# Substitutions in a nanobody against an adenylate kinase-like kinase

Target, an adenylate kinase-like kinase: MPAYIDDMRKALGLLRQSERIMVIGCSGGGKSTLSRKLSGRLDLPYFSMDREFFWLPGWVKRSKDEERRLITNVVGSERWLMDGTGPSTFDIRVPRTQLVIWVRMPCWLCLWGICKRAFFHFGRTRPDMAPGCLERVPDREFLTYIWTFEKRFTPLVIAALDKHGPNVPVFQLKSRREVNHLLDLLGAPS

Starting nanobody, numbered sequentially: EVQLVESGGGVVQPGGSLRLSCAASGFTFNNGNMYWYRQAAGIERELIASITGGGIGSYVDSVKGRFTISRDNSENTMYLQMNSLRAEDTGLYYCAKDEYIDYFGSPDIYIHYIVWGQGTLVTVSS

A model of the two together, with the target as the first chain:
Amino acid sequence: MPAYIDDMRKALGLLRQSERIMVIGCSGGGKSTLSRKLSGRLDLPYFSMDREFFWLPGWVKRSKDEERRLITNVVGSERWLMDGTGPSTFDIRVPRTQLVIWVRMPCWLCLWGICKRAFFHFGRTRPDMAPGCLERVPDREFLTYIWTFEKRFTPLVIAALDKHGPNVPVFQLKSRREVNHLLDLLGAPS
Amino acid sequence: EVQLVESGGGVVQPGGSLRLSCAASGFTFNNGNMYWYRQAAGIERELIASITGGGIGSYVDSVKGRFTISRDNSENTMYLQMNSLRAEDTGLYYCAKDEYIDYFGSPDIYIHYIVWGQGTLVTVSS
Repeated sequence: MPAYIDDMRKALGLLRQSERIMVIGCSGGGKSTLSRKLSGRLDLPYFSMDREFFWLPGWVKRSKDEERRLITNVVGSERWLMDGTGPSTFDIRVPRTQLVIWVRMPCWLCLWGICKRAFFHFGRTRPDMAPGCLERVPDREFLTYIWTFEKRFTPLVIAALDKHGPNVPVFQLKSRREVNHLLDLLGAPS
Repeated sequence: EVQLVESGGGVVQPGGSLRLSCAASGFTFNNGNMYWYRQAAGIERELIASITGGGIGSYVDSVKGRFTISRDNSENTMYLQMNSLRAEDTGLYYCAKDEYIDYFGSPDIYIHYIVWGQGTLVTVSS
């Protein structure tokens, strides 16, 4: 079982001591926003798995060998806050990690977050977007992925945390209120 | 629009030193994290050092003890002091910076992206 911590005061102490932090969670749950704020409050450099490792420009998926090479390079550094799940990468990330922050929101909040982002991008449509052109972002497969995340993917996350870092502390945030409370207790960025 | 311009590259002998600069111009939201990446021939660019808004640097293993990252927030400039250069340090050095665009004043809706410079070439050869 992952080394869960349930005390926010203990989590704060670990956050202030830690130089290598993973932030994980389902898409749309706010992990990127939390990660950026934590980076500022803790004065840690920020790395997004989606921005840095998973994708090439133009929607091209990066090869697994190159993805792992780039991740290994970054986690070898002394200080980082890394935003992204991807349990297939935990074997190289978790051994270097001092604390895992898991943004574990209900699926409906994740779906709402995705729809908000899609709406704001949709509102920036060009004049050449024909009436028959699909303005729906995200697609049906992605929404199903979000809806089923807790059933299908969370067990893989738990198994990977237990396998690769059974002693790495894991602090779960299960509501917006808890996220905001943590940020308030950490104070303003320096 | 933010622009990053690297300078200070050149040709140097093994064991030599160079100091790279990265000047940021245009609109920026904050003194965000800045990074140095290196691209050797035939491979993708990879991280070598990072520096936070608070001025704390971090390094990958291959450059620890030889490179020093620093920044001057008053001049919007980041530096990389490279000492004890080796042939494997040859490559194109890129500066990068985290940027955020806030839609409609909402704290939950950000466009988050990284800005890249054009690169400066460092060649370490005898």

All structures and binding effects here were computed, not measured.

## F104A

With F104A, predicted affinity for the target fell sharply. Phe104 in the binder's CDR3 had packed against Phe120 on a target helix, and the alanine variant could not be placed reliably. Cutting the ring back to a methyl group probably removed an important hydrophobic anchor. The starting design remained the parent.

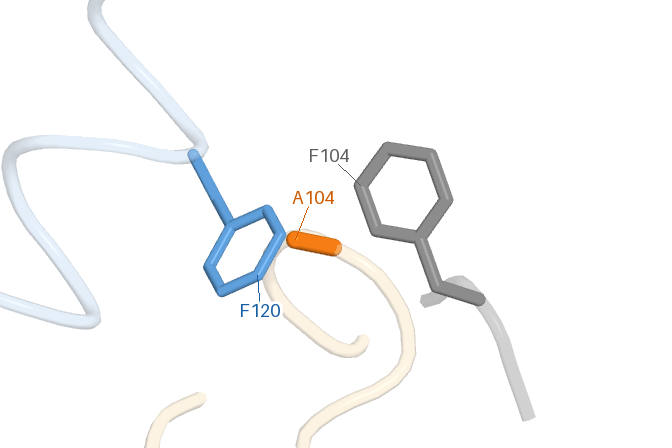
F104A laid onto the parent's pose, with the old side chain gray, the new one orange and target Phe120 blue. Dashes in these pictures mark polar contacts in a single prediction; the description keeps to bonds found in a majority of the models.

## Y35K

Variant Y35K behaved as a severely compromised binder in the predictions and was dropped. Tyr35 in CDR1 had hydrogen-bonded to the backbone of target Tyr46 and rested against target Phe47. Lysine gave no dependable pose, plausibly because a flexible, charged chain could not replace both the ring and its hydroxyl.

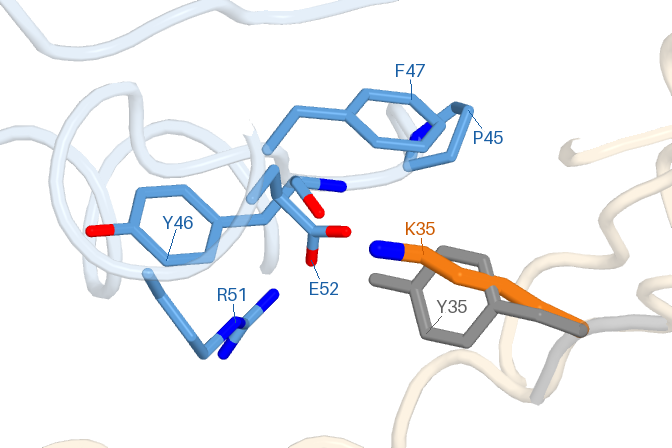
Y35K laid onto the parent's pose, with target Pro45, Tyr46, Phe47, Arg51 and Glu52.

## S58Y+D98N

Against the target, S58Y+D98N was predicted to perform far worse than the parent, which stayed. Ser58 in CDR2 had hydrogen-bonded to the backbone of target Glu78 and Arg79, while Asp98 in CDR3 had formed a salt bridge with target Arg51. No convincing complex emerged. Tyrosine may have been too large and asparagine removed a charge, but the two effects could not be separated.

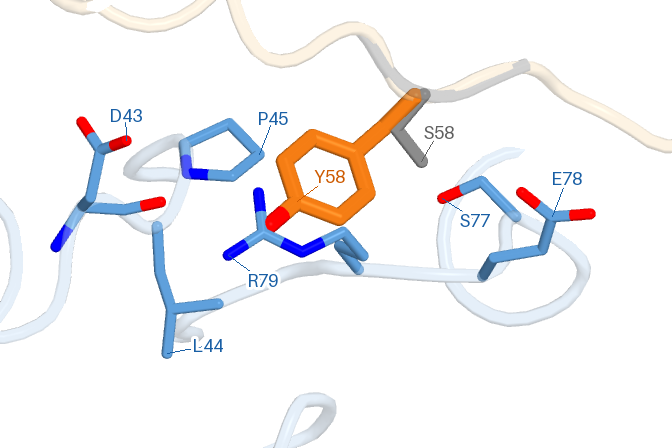
S58Y laid onto the parent's pose, with target Asp43 to Pro45 and Ser77 to Arg79.

## I56R

Predicted affinity improved greatly with I56R, which became the parent. Ile56 in CDR2 had packed against target Arg79, and arginine kept that contact while bringing two positive charges together. Arginines can stack their flat guanidinium groups despite the repulsion, but these contacts did not explain so large a gain.

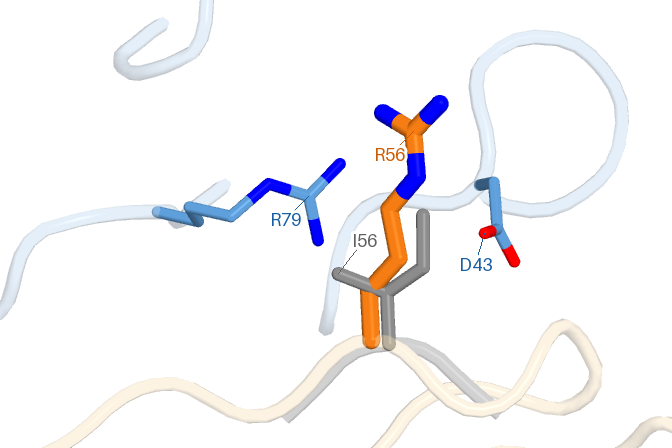
I56R beside target Asp43 and Arg79.

## Y103L+Y110F

Variant Y103L+Y110F was modelled as an improved binder, and both CDR3 substitutions were carried forward. Tyr103 had touched target His121 and Arg124, whereas leucine kept only Arg124. Tyr110 had lain against target Ser32 and Thr33; phenylalanine met Thr33 and Arg36, and its backbone hydrogen-bonded to target His121.

Binder Asp108 also switched its salt bridge from target Lys116 to Lys37, and binder Ile109 lost contact with Lys116. The less polar pair may have helped the loop resettle, though neither substitution could be credited alone.

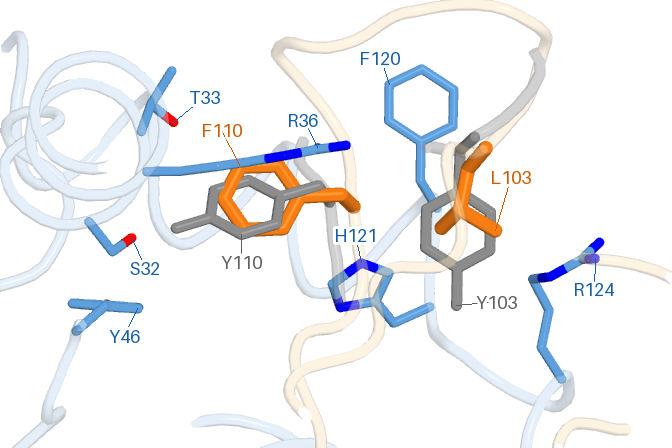
Y103L+Y110F among target Ser32, Thr33, Arg36, His121 and Arg124.

## H112M

The H112M variant performed on par with the parent in the predictions and was not kept. His112 in CDR3 had packed against target Tyr46 and made a backbone hydrogen bond to target Arg51. Methionine preserved only the packing, suggesting that neither the imidazole ring nor that bond was essential.

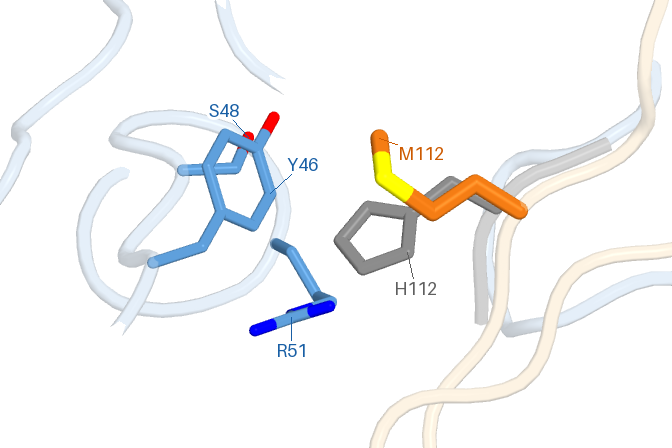
H112M with target Tyr46, Ser48 and Arg51.

## S58H+I111N

For S58H+I111N, computed affinity worsened greatly, leaving the parent in place. Binder Ser58 had bonded to target Glu78 and the surrounding backbone, and Ile111 in CDR3 had leaned on target His121. The variant's placement was uncertain. A ring crowding the serine's site, a polar amide replacing a hydrophobic contact, or both could have been responsible.

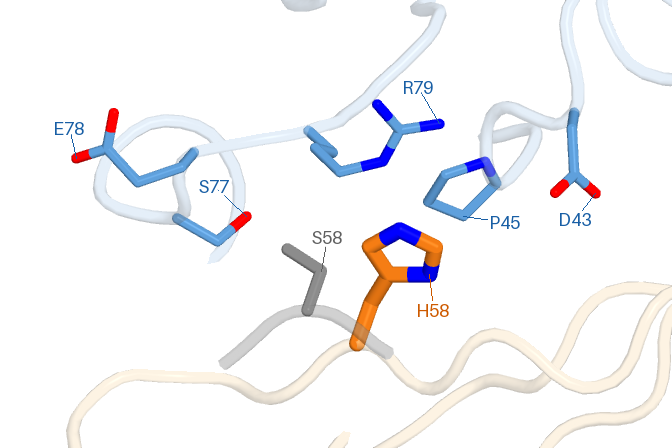
S58H with target Asp43, Pro45 and Ser77 to Arg79.

## D98M+I101M

Variant D98M+I101M came out as a much poorer predicted binder and was discarded. In this parent, Asp98 only grazed target Tyr46, while methionine packed along target Tyr46, Phe47 and Ser48. CDR3 position 101 made no consistent contact before or after.

The binder shifted, its Glu44 trading a salt bridge with target Arg62 for one with Arg69. Binder Tyr37 lost its hydrogen bond to target Glu52, and binder Arg56 lost a salt bridge it had by then formed with target Glu19. The extra packing may have come at the expense of the wider fit.

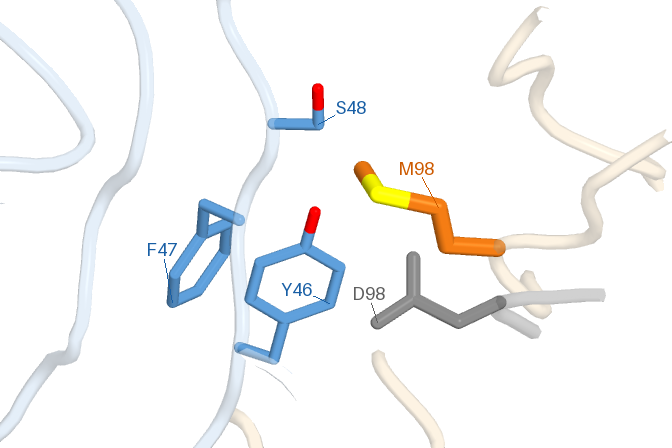
D98M with the parent laid onto the new pose, beside target Tyr46, Phe47 and Ser48.

## T52K+I111E

Against the target, T52K+I111E fared far worse than the parent in the modelling and was set aside. Thr52 in CDR2 had hydrogen-bonded to target Asp43 and nestled against Asp43, Leu44 and Pro45, while binder Ile111 had contacted target His121. No reliable pose was found. Both substitutions put flexible, charged chains at packing sites, and either might have disrupted them.

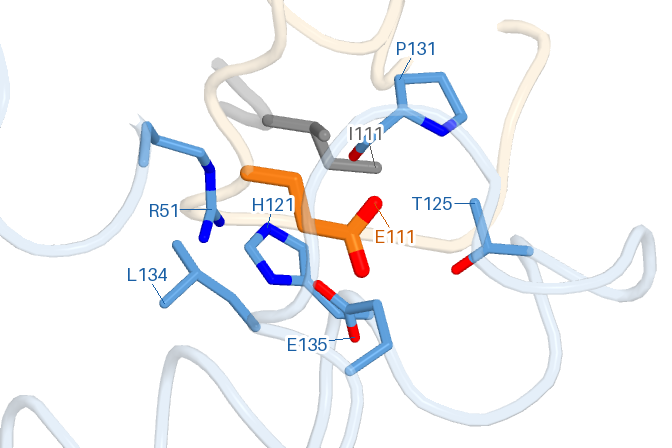
I111E laid onto the parent's pose, with target Arg51, His121, Thr125, Pro131, Leu134 and Glu135.

## D98Y

Predicted affinity worsened with D98Y, so the parent stayed. Tyrosine replaced the aspartate's marginal contact with target Tyr46 by packing against target Phe47. Among other rearrangements, binder Arg56 moved from target Glu19 to Asp43, and binder Ser58 lost a hydrogen bond to target Glu78. As with methionine, bulk here appeared to disturb contacts elsewhere.

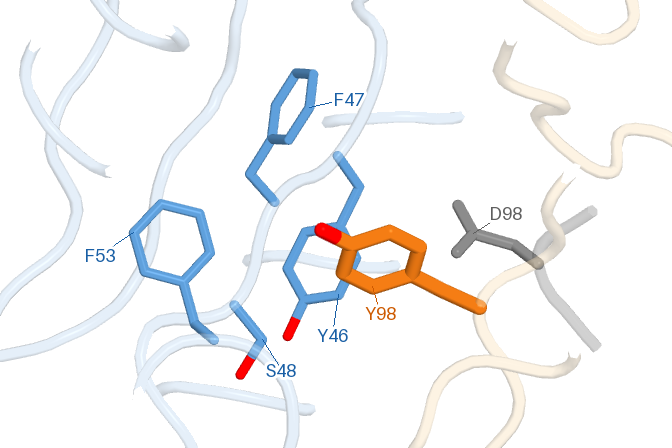
D98Y with target Tyr46, Phe47, Ser48 and Phe53.

## Y113L

Variant Y113L was predicted to bind about as well as the parent and was not retained. Tyr113 in CDR3 had no stable target partner, whereas leucine reached target Met129. That hydrophobic contact seemed to add little, or was offset by changes elsewhere.

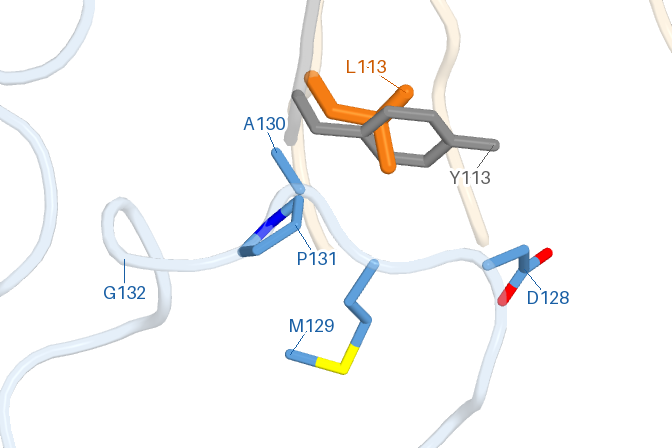
Y113L beside target Asp128 to Gly132, including Met129.

## S50R+S58R

The S50R+S58R variant was computed to perform far worse than the parent and was dropped. Ser50 in CDR2 had sat against target Pro45, and binder Ser58 against target Glu78 and Arg79. With two arginines, no trustworthy complex was obtained. Crowding or added positive charge near target Arg79 could have contributed.

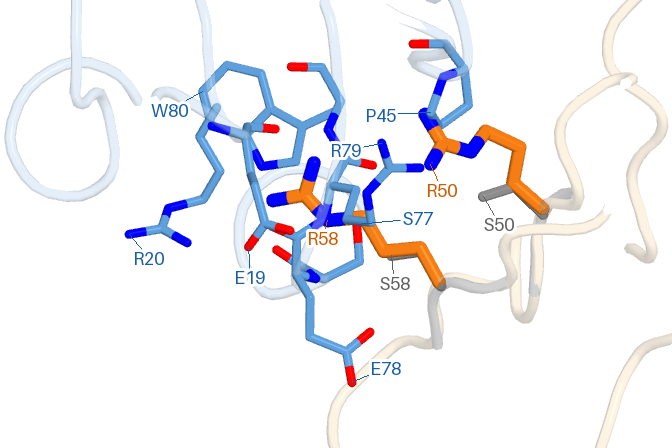
S50R+S58R laid onto the parent's pose, with target Glu19, Arg20, Pro45 and Ser77 to Trp80.

## G54P+R56S

With G54P+R56S, expected affinity dropped steeply, and the parent was kept. The backbone of Gly54 in CDR2 had hydrogen-bonded to target Asp43, while binder Arg56 had paired with target Glu19 and packed against target Arg79. The variant had no well-defined pose. Proline restricts the backbone and lacks an amide hydrogen, and serine lacks arginine's reach and charge, so either could have hurt.

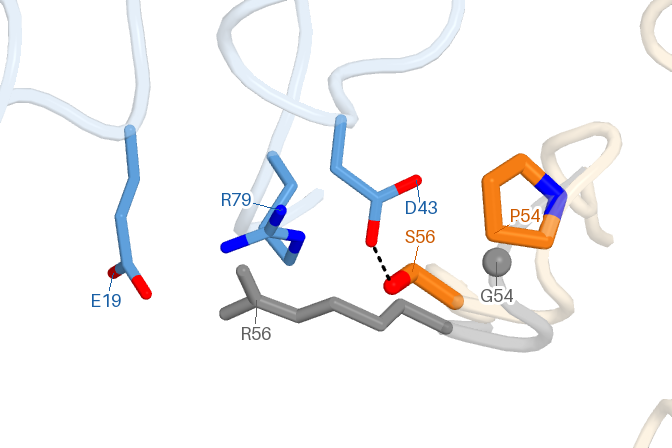
G54P+R56S with target Glu19, Asp43 and Arg79.

## I109Y

Variant I109Y behaved as the parent's equal in the predictions and was not adopted. Ile109 in CDR3 had packed against target Phe120; tyrosine instead touched and hydrogen-bonded to target Lys116. One interaction apparently compensated for the other.

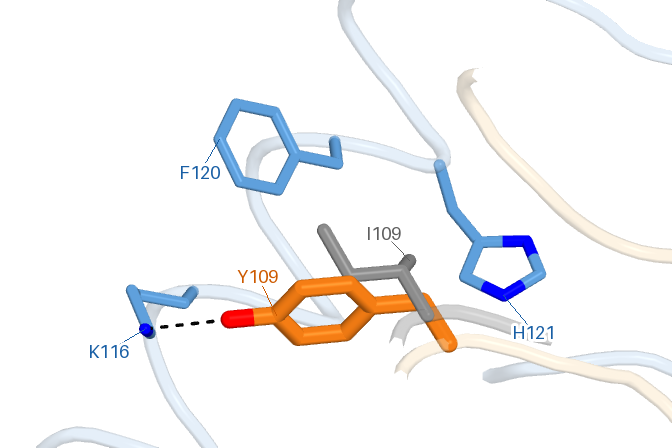
I109Y with target Lys116, Phe120 and His121.

## Y59F+D98Q

Against the target, Y59F+D98Q was predicted to outperform the parent, and replaced it. CDR2 position 59 kept its backbone hydrogen bond to target Glu78. Binder Gln98 packed against target Tyr46 and hydrogen-bonded to its backbone, where aspartate had hardly made contact.

Binder Tyr35 also gained packing with target Pro45, and binder Arg56 bonded to the backbone of target Leu42. Glutamine's longer reach and hydrogen-bond donor offered a plausible explanation, but neither substitution was tested alone.

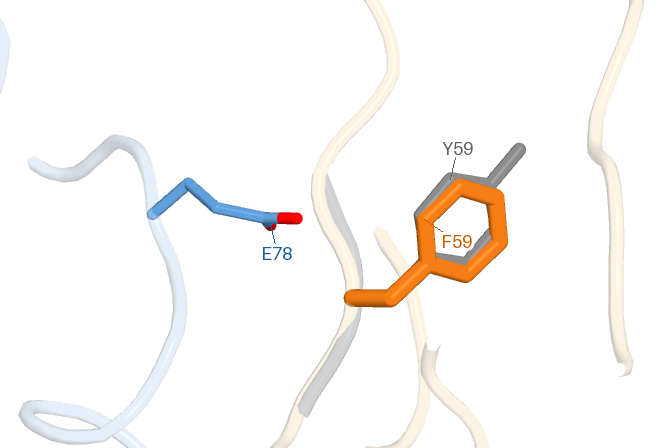
Y59F beside target Glu78.

## Y100M

Predicted affinity fell heavily with Y100M, which was rejected. Both tyrosine and methionine at this CDR3 position packed against target Arg36. However, binder Asp102 lost its salt bridge to that arginine, and binder Tyr35 lost contact with target Pro45. The aromatic ring may have held the arginine in position in a way methionine could not.

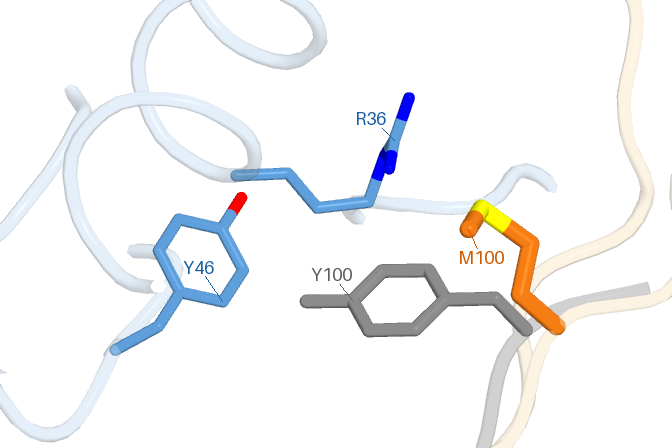
Y100M with target Arg36 and Tyr46.

## R56W+F104W

Variant R56W+F104W was modelled as a weaker binder and was not kept. Binder Trp56 still packed against target Arg79 but lacked arginine's salt bridge to target Asp43 and hydrogen bond to target Leu42. Binder Trp104 retained target Phe120 but lost target Arg124. Either set of losses could have accounted for the decline.

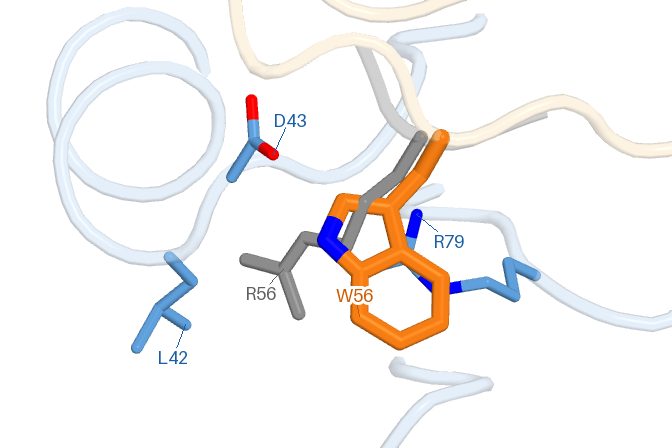
R56W with target Leu42, Asp43 and Arg79.

## I56R+Y59F+D98Q+Y103L+Y110F

The best design overall carried these five substitutions. It was predicted to bind far better than the start, with a confidently modelled interface.

Final sequence: EVQLVESGGGVVQPGGSLRLSCAASGFTFNNGNMYWYRQAAGIERELIASITGGGRGSFVDSVKGRFTISRDNSENTMYLQMNSLRAEDTGLYYCAKQEYIDLFGSPDIFIHYIVWGQGTLVTVSS

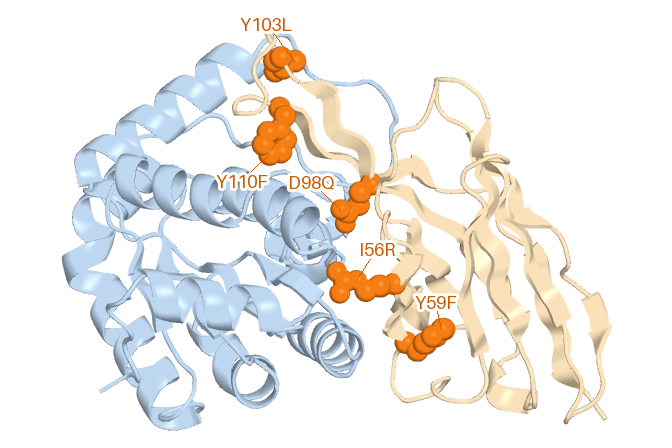
The whole final complex, with the target pale blue, the binder pale orange and side chains that differ from the start as orange spheres.

The predictions favored aromatic anchors on the binder: Tyr35 against target Pro45 to Phe47, Tyr100 against target Arg36, and Phe104 against target Phe120. A nonaromatic replacement at each was very costly. In CDR2 they favored arginine at 56, near target Asp43 and Arg79, surrounded by small residues at 50, 52, 54 and 58. Every variant enlarging those small residues fared far worse, although each carried two substitutions.

At binder position 98, the preferred design had a neutral glutamine reaching the target backbone, introduced together with Phe59. Hydrophobic Leu103 and Phe110 were likewise favored as a pair, while positions 109, 112 and 113 each tolerated a replacement without benefit. On these predictions, the changes to avoid were stripping the aromatic anchors, crowding the small CDR2 positions and placing a large hydrophobic side chain at 98, with weaker evidence against making Ile111 polar.